# Antibody Fv substitutions against KhpA

An arginine, projecting from a loop beside a glutamine, marked one edge of the binding site on the bacterial RNA-binding protein KhpA. The site continued across positively charged helical residues to a strand. All structures and binding effects described here were model predictions, and experiments might show something different.

Target sequence: MLRELIELIIKGIVDNPDKVEINEIIGEKSSIFEVRVDPSDIGKVIGRQGRNIKSVRTIVNAAAQKEDKRAVIEIID

Starting Fv: VH: QITLKESGPTLVKPTQTLTLTCTFSGFSLSEPDVEVSWIRQPPGKALEWLASIHWDDFKLNNPSLKSRLTVTKDTSKNQVVLTMTNMDPVDTATYYCARVEEDEDDINFFAVWGQGTLVTVSS VL: DIQMTQSPSSLSTSVGDRVTITCRASQGIEKNLAWYQQKPGKAPKLLIYAASKLQSGVASRFSGSGSGTDFTFTISSLQPEDVATYFCQQNYLIPLTFGQGTKLEIK

Modelled complex:
């Protein structure tokens, strides 16, 4: 399940894994993954030059395409 | 040729919500890895990055503005919309939208800018 | 946040002179730096990206160098049309930040 994959990756990157919350809003053709982390960890989620979040987005989009769905990641402050 | 143009009100009152539209041509936000950003410049001051929106609806906001900013897109109209709540006189600035490009080393830059629109916040 | 500090804040020099503007980042940003030109009442124009790469259509008298924290922008021979404000911008970490600008004038 994509939610669990995203959660696992984000928890591995941040300093405050206990504050990681991934909420999935499921639609018929798309899912929105609301990523909430400690404010001090937002920079780690994004990464240098946005590389971390870009890698996560690439994996999520590839996995969603397998299920003929669209996936959107949103970072919630 | 890539072009962008900002449109919206030029005068808003304190506490009101600002809505600006960036209309662009020469590219589409449906194309992979396409990104558009909003930047503002208070008179006589440094530029400030506000927000970005990507082809896959991924969004980033400047943390200093927290939840005041919402950015959305309408791919069929080649538009990006910035909404900024609770406007204050300190938010008086020229607002720009810009196309972000990336070189082979994943280094981003604001390659093409709109002409900008001045928004004045006063009672 | 990464602060970008430019020097000098203003500069007045003669046509044909070599112009040097510096930009210092408060922490290492590798080559994640761009230089922009902005004329009064106009949008910024990208000149240099990735610290040293010249944007297409930009005159070869403009150049950039540096890596890490210290960056230099150079105009090899100042032309009258180069009167503008110049500023650097880092794209290494969010929030993206800009230098305060260097106002360039001709004597």
């Amino acid at each position: 399940m994509l939610r669990e994959l995203i959660e696992l990756i984000i928890k591995g990157i941040v300093d405050n894994p206990d504050k990681v919350e991934i909420n999935e809003i499921i639609g018929e053709k798309s899912s929105i993954f609301e990523v909430r982390v400690d404010p001090s960890d937002i920079g780690k989620v994004i990464g240098r030059q946005g590389r971390n979040i870009k890698s996560v987005r690439t994996i999520v989009n590839a996995a969603a395409q397998k299920e003929d769905k669209r996936a959107v990641i949103e970072i919630i402050d | 040729q890539i072009t962008l143009k900002e449109s919206g009100p030029t005068l808003v009152k304190p506490t009101q919500t600002l809505t600006l539209t960036c209309t662009f041509s020469g590219f589409s936000l449906s194309e992979p890895d396409v990104e558009v950003s909003w930047i503002r410049q208070p008179p006589g001051k440094a530029l400030e990055w506000l927000a970005s929106i990507h082809w896959d609806d991924f969004k980033l906001n400047n943390p200093s503005l927290k939840s005041r900013l919402t950015v959305t897109k309408d791919t069929s109209k080649n538009q990006v919309v910035l909404t900024m709540t609770n406007m204050d006189p300190v938010d008086t600035a020229t607002y720009y939208c810009a196309r972000v490009e990336e070189d082979e080393d994943d280094i981003n830059f604001f390659a093409v800018w709109g002409q900008g629109t001045l928004v004045t916040v006063s009672s | 946040d990464i602060q970008m500090t430019q020097s000098p804040s203003s500069l007045s020099t003669s046509v044909g002179d070599r112009v040097t503007i510096t930009c210092r980042a408060s922490q290492g940003i590798e080559k994640n730096l761009a230089w922009y030109q902005q004329k009064p009442g106009k949008a910024p124009k990208l000149l240099i990206y990735a610290a040293s790469k010249l944007q297409s259509g930009v005159a070869s008298r403009f150049s950039g160098s540096g890596s890490g924290t210290d960056f230099t922008f150079t105009i090899s021979s100042l032309q009258p049309e180069d009167v503008a404000t110049y500023f650097c911008q880092q794209n290494y970490l969010i929030p993206l930040t800009f230098g305060q600008g260097t106002k360039l004038e001709i004597k």

Binder residues are labelled HC (heavy chain) or LC (light chain) and numbered sequentially along each chain. In the starting design, the LC met the target's loop at R48 and Q49, while the HC covered most of the helical face and the strand. Each candidate was made from the incumbent, the best design up to that point, and compared with it.

## 1. HC L60P

As far as predicted binding went, HC L60P was highly detrimental. The CDR-H2 leucine had rested against target I46, and the candidate could not be placed reliably on the target. Proline probably gave up that hydrophobic contact and may also have strained the backbone.

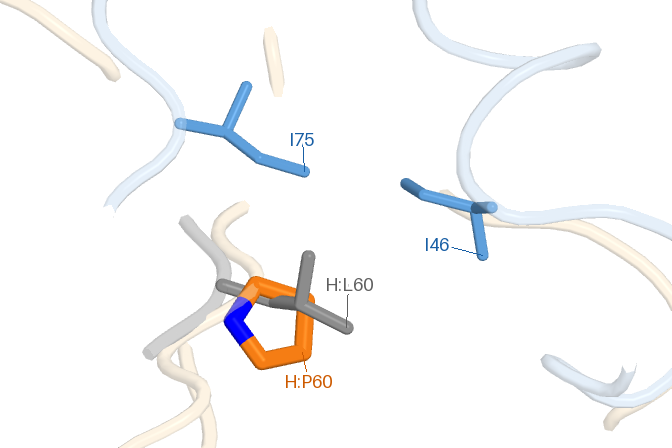
HC L60P, overlaid on the incumbent's pose near target I46 and I75, with the old side chain in gray, the new one in orange and target residues in blue. These views use one predicted model apiece and draw its polar contacts as dashes; a bond that most other predictions lack is treated as absent in the text.

## 2. HC D56S

With HC D56S, predicted binding went down sharply. This CDR-H2 aspartate had formed a salt bridge with target R57 and a hydrogen bond to target N61, both on a helix. The new pose was uncertain, but a short, neutral serine could not have preserved the charge pairing.

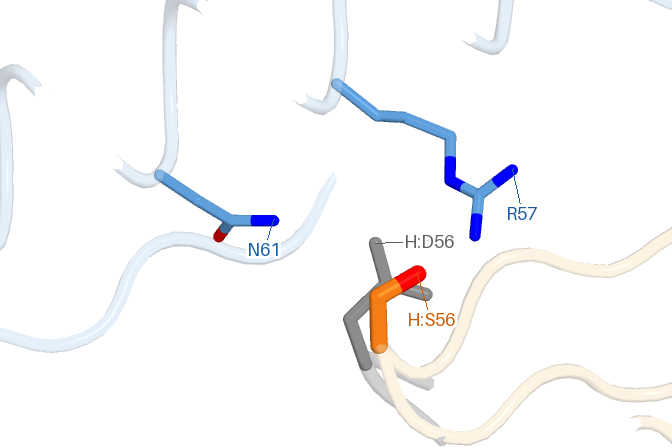
HC D56S, overlaid on the incumbent's pose, with target R57 and N61.

## 3. LC Y92R

Given LC Y92R, the candidate was expected to fall far short of the incumbent in binding. The CDR-L3 tyrosine had lain against target R48 and hydrogen-bonded to it, while its backbone paired with that of target Q49. No dependable pose emerged, plausibly because the substitution put one positive charge beside another.

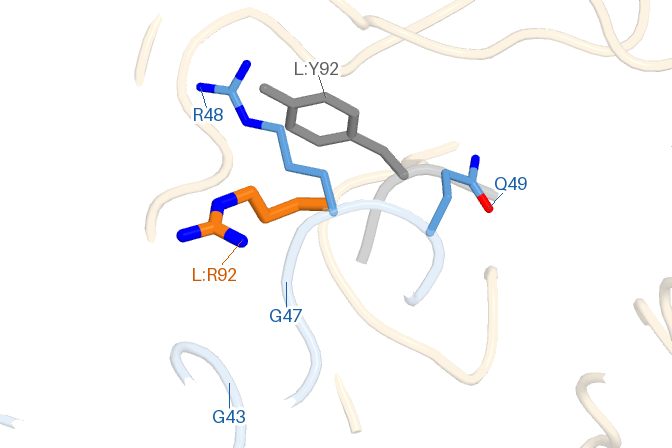
LC Y92R with target G43, G47, R48 and Q49.

## 4. LC L93H

Following LC L93H, the target was predicted to be bound far less well than by the incumbent. The leucine, also in CDR-L3, had leaned on target R48. A more polar, rigid histidine may have suited the arginine's aliphatic stem poorly, though the pose was too uncertain to tell.

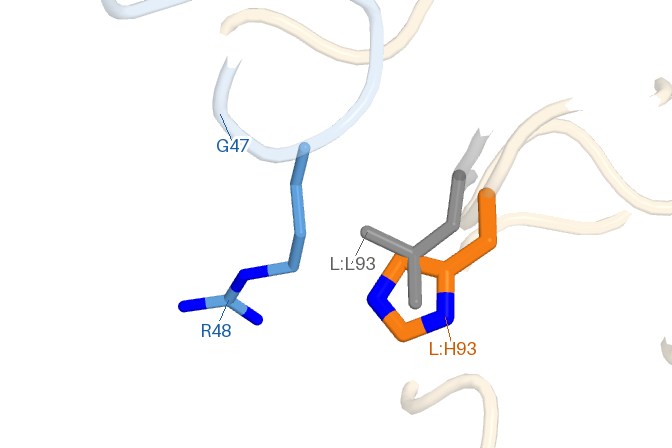
LC L93H beside target G47 and R48.

## 5. HC D57V

The computed verdict on HC D57V was that it strongly destabilized binding. The CDR-H2 aspartate had sat against V72 on the target's strand. Valine might seem a natural partner for another valine, so that contact did not explain the loss, and the candidate offered no trustworthy pose to inspect.

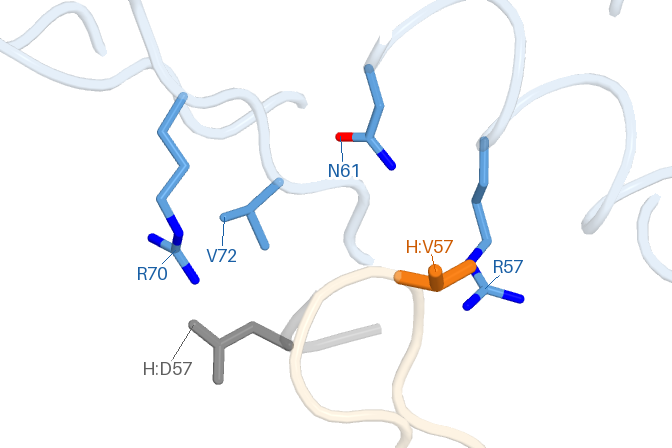
HC D57V, overlaid on the incumbent's pose, with target R57, N61, R70 and V72.

## 6. HC L60W

Due to HC L60W, the modelled interaction was severely undermined. The leucine's contact with target I46 gave way to an unresolved binding mode. Tryptophan is hydrophobic but much bulkier, and together with the proline result this suggested that the position depended on leucine's size and shape.

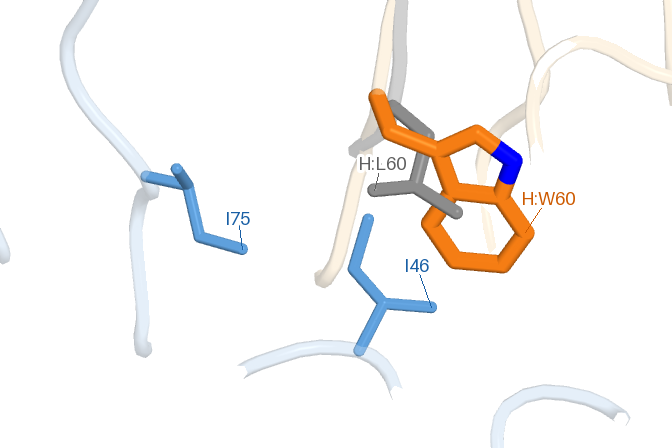
HC L60W, overlaid on the incumbent's pose, with target I46 and I75.

## 7. HC K59H

For predicted binding, HC K59H was very harmful. The CDR-H2 lysine had only grazed target E74, and the candidate's placement was unreliable. Losing a positive charge near the glutamate may have mattered, but so slight a contact hardly accounted for the size of the drop.

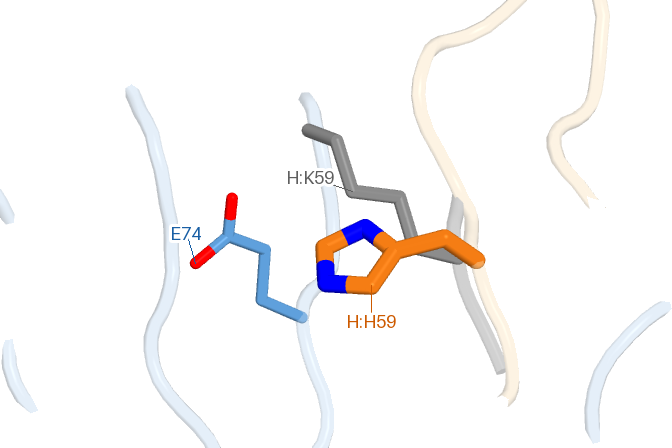
HC K59H near target E74.

## 8. LC Y92L

Computed binding fell steeply with LC Y92L. Leucine lacked the ring and hydroxyl that tyrosine had presented to target R48, and no credible pose was obtained. Hydrophobic character alone was apparently insufficient beside this polar loop.

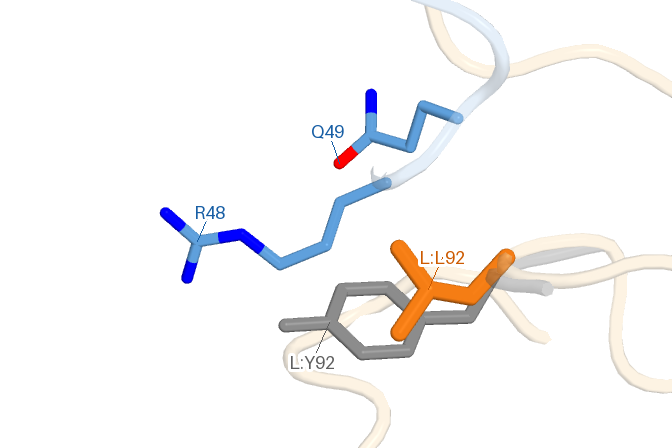
LC Y92L, overlaid on the incumbent's pose, with target R48 and Q49.

## 9. HC D56L

With HC D56L, the candidate was expected to trail the incumbent badly in binding. Its pose was undetermined, but a leucine side chain could reproduce neither the salt bridge to target R57 nor the hydrogen bond to target N61. Since small, polar serine had also lost, the carboxylate itself was probably important.

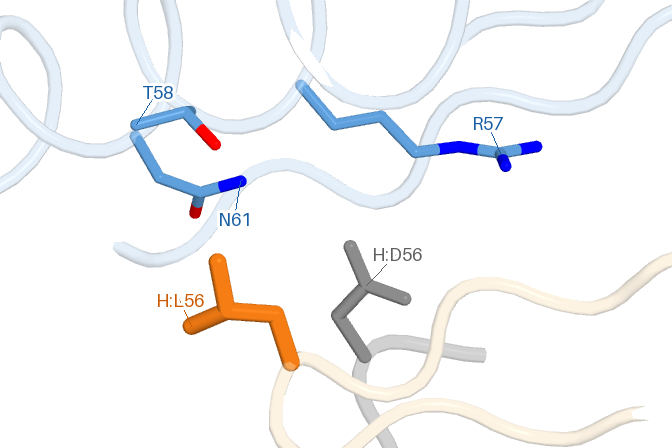
HC D56L with target R57, T58 and N61.

## 10. HC D33Y

After HC D33Y, KhpA was predicted to be held much more weakly, and the starting design remained the incumbent. The CDR-H1 aspartate had made only marginal contact with target K54, and the candidate had no well-defined pose. Lost electrostatic attraction or added bulk could have contributed, but the contacts left the cause open.

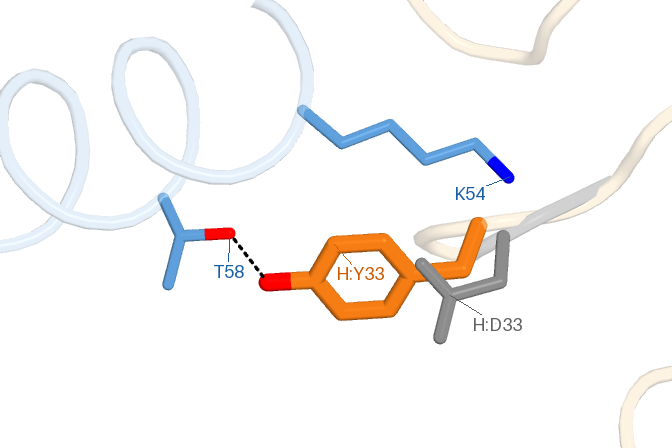
HC D33Y near target K54 and T58.

## 11. LC Y92D

LC Y92D was judged stabilizing for predicted binding. Aspartate stayed against target R48 and kept the backbone hydrogen bond with target Q49, while replacing the tyrosine's hydrogen bond to the arginine with a salt bridge. Elsewhere, LC G28 gained a backbone hydrogen bond to target R48, and HC D105 lost one to target Q49.

Charge complementarity was the likely benefit, consistent with the poor result for arginine at this position. The candidate became the incumbent.

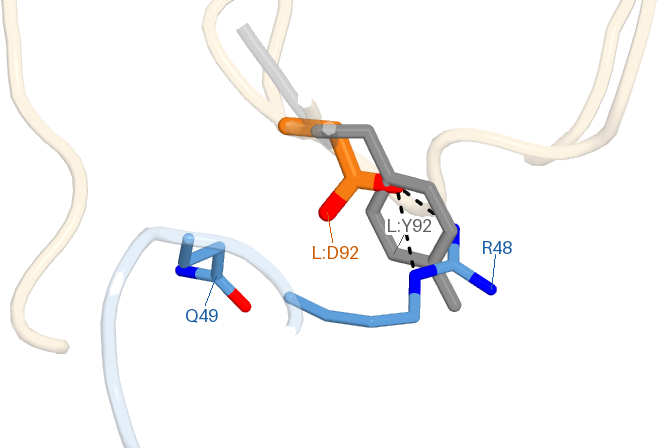
LC Y92D with target R48 and Q49.

## 12. LC N32S

Owing to LC N32S, the modelled interaction was reinforced. Like asparagine, the CDR-L1 serine touched target Q49 and hydrogen-bonded to it. The differences lay elsewhere: LC E30 and LC D92 gained hydrogen bonds to target Q49, and HC D106 recovered the salt bridge with target K54 seen in the starting design.

The smaller side chain may have let the glutamine settle among its neighbours. This candidate, carrying LC N32S/Y92D, became the incumbent.

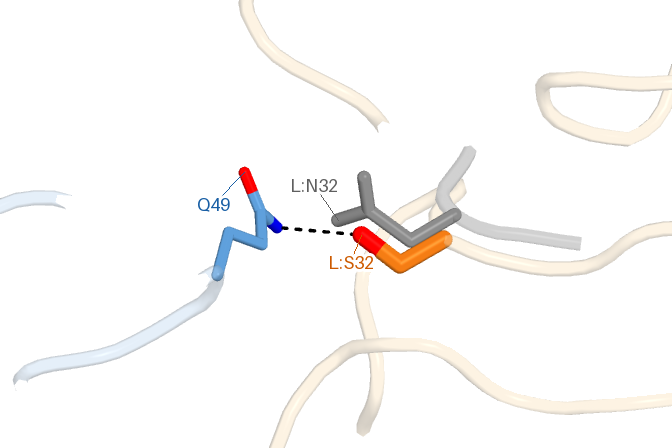
LC N32S beside target Q49.

## 13. LC D92Y

In terms of predicted binding, LC D92Y was detrimental. The restored tyrosine lay against target R48 and Q49 and kept the backbone pairing, but lacked the aspartate's salt bridge and its additional hydrogen bond to the glutamine. LC G28 and LC L93 also lost their contacts with target R48, and LC S32 no longer nestled against target Q49. Aspartate's advantage thus held with LC S32 present.

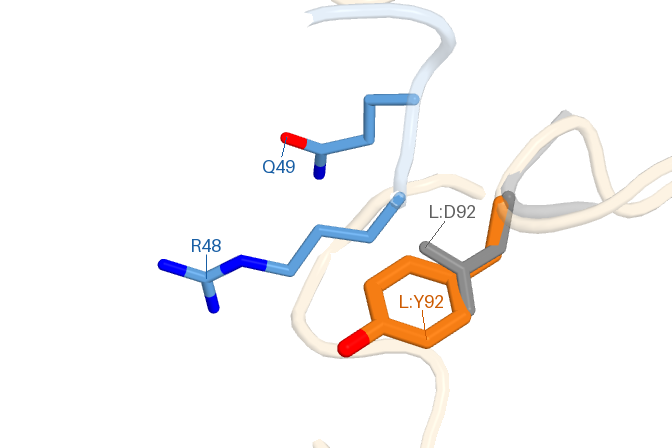
LC D92Y with target R48 and Q49.

## 14. LC I29L

With LC I29L, computed binding stayed about where it was. Either side chain at this CDR-L1 position merely brushed target R48 and Q49, so exchanging the isomers probably changed little that the target encountered. The incumbent kept its isoleucine.

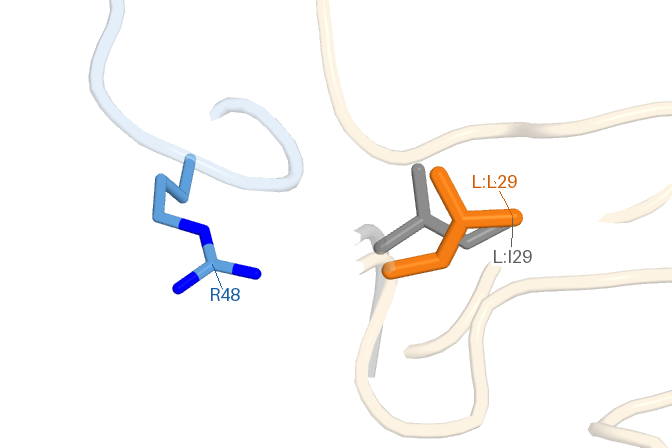
LC I29L near target R48.

## 15. HC D106E

Given HC D106E, the candidate was expected to roughly equal the incumbent in binding. The CDR-H3 aspartate had formed a salt bridge with target K54, whereas the longer glutamate paired with target R51. Trading one basic partner for another appeared to balance out, and the substitution was not carried forward.

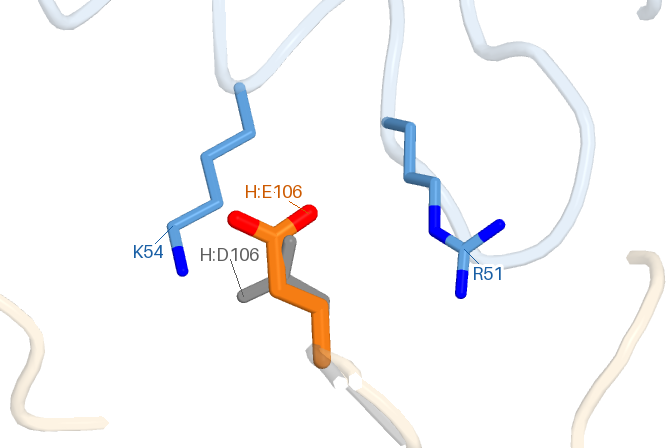
HC D106E with target R51 and K54.

## 16. LC D92Q

Following LC D92Q, the target was predicted to be bound far worse than by the incumbent. Glutamine preserved the close contact with target R48 and the hydrogen bonding to target Q49. However, the salt bridge disappeared, as did the backbone hydrogen bond between LC G28 and target R48. With so much else retained, the result pointed to the value of the negative charge.

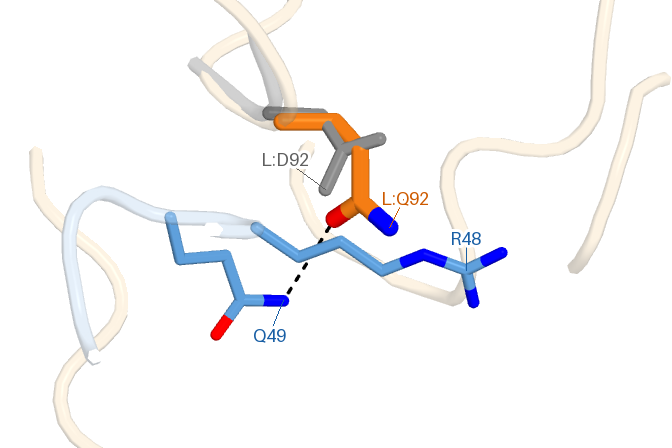
LC D92Q with target R48 and Q49.

## 17. LC D92W

The computed verdict on LC D92W was a large destabilization of binding. Tryptophan rested on target R48 and Q49 and kept the backbone pairing, but gave up the aspartate's salt bridge and extra hydrogen bond. Hydrogen bonds from LC G28 to target R48 and from LC E30 to target Q49 also vanished. A broad ring apparently could not make up for this polar network.

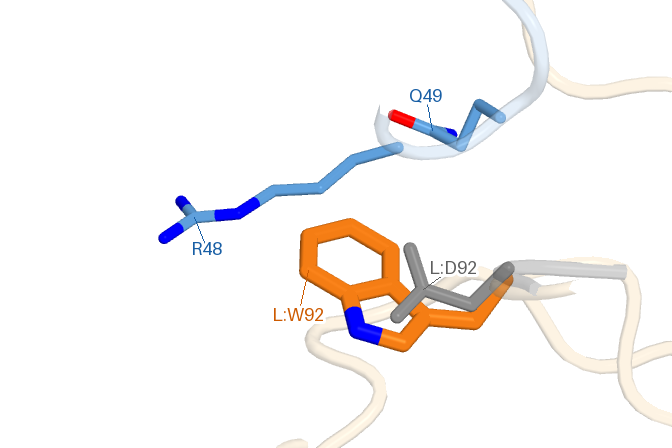
LC D92W with target R48 and Q49.

## Final design

The best design overall was candidate 12, with LC N32S/Y92D and an unchanged HC. It was predicted to bind far better than the starting design, and its interface was modelled with confidence.

Final Fv: VH: QITLKESGPTLVKPTQTLTLTCTFSGFSLSEPDVEVSWIRQPPGKALEWLASIHWDDFKLNNPSLKSRLTVTKDTSKNQVVLTMTNMDPVDTATYYCARVEEDEDDINFFAVWGQGTLVTVSS VL: DIQMTQSPSSLSTSVGDRVTITCRASQGIEKSLAWYQQKPGKAPKLLIYAASKLQSGVASRFSGSGSGTDFTFTISSLQPEDVATYFCQQNDLIPLTFGQGTKLEIK

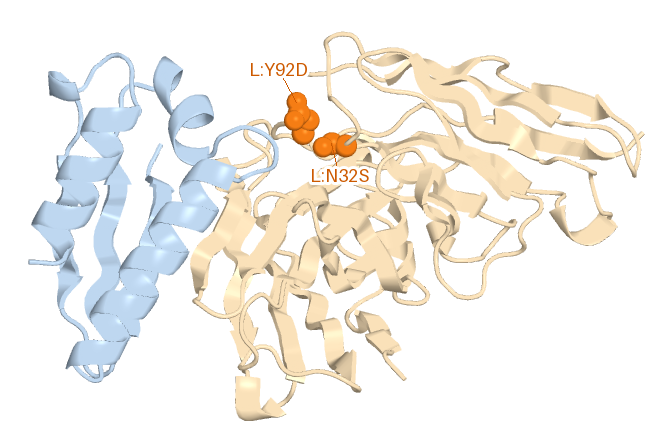
The final complex, with KhpA in pale blue, the Fv in pale orange and the side chains changed by LC N32S/Y92D as orange spheres.

## What KhpA wanted from a binder

At the target's R48 and Q49 loop, the predictions favored compact polar side chains: LC D92 to pair with the arginine, and LC S32 to hydrogen-bond with the glutamine. Along the basic helical face they favored acids, with HC D56 meeting target R57 and HC D106 meeting target K54, although glutamate served about equally at HC 106. HC E102 also paired with target K54 but was never varied.

The nonpolar contacts favored keeping HC L60 against target I46 and LC L93 against target R48. HC F58, lying on target I53, R57 and I75, and LC I94, beside target I46, added to that surface but went untested.

The predictions argued against a positive or neutral replacement for LC D92, removal of the HC D56 carboxylate, proline or tryptophan at HC 60, and histidine at LC 93. They also disfavored HC D33Y, HC D57V and HC K59H, so a charged residue with only modest contacts was not necessarily safe to replace.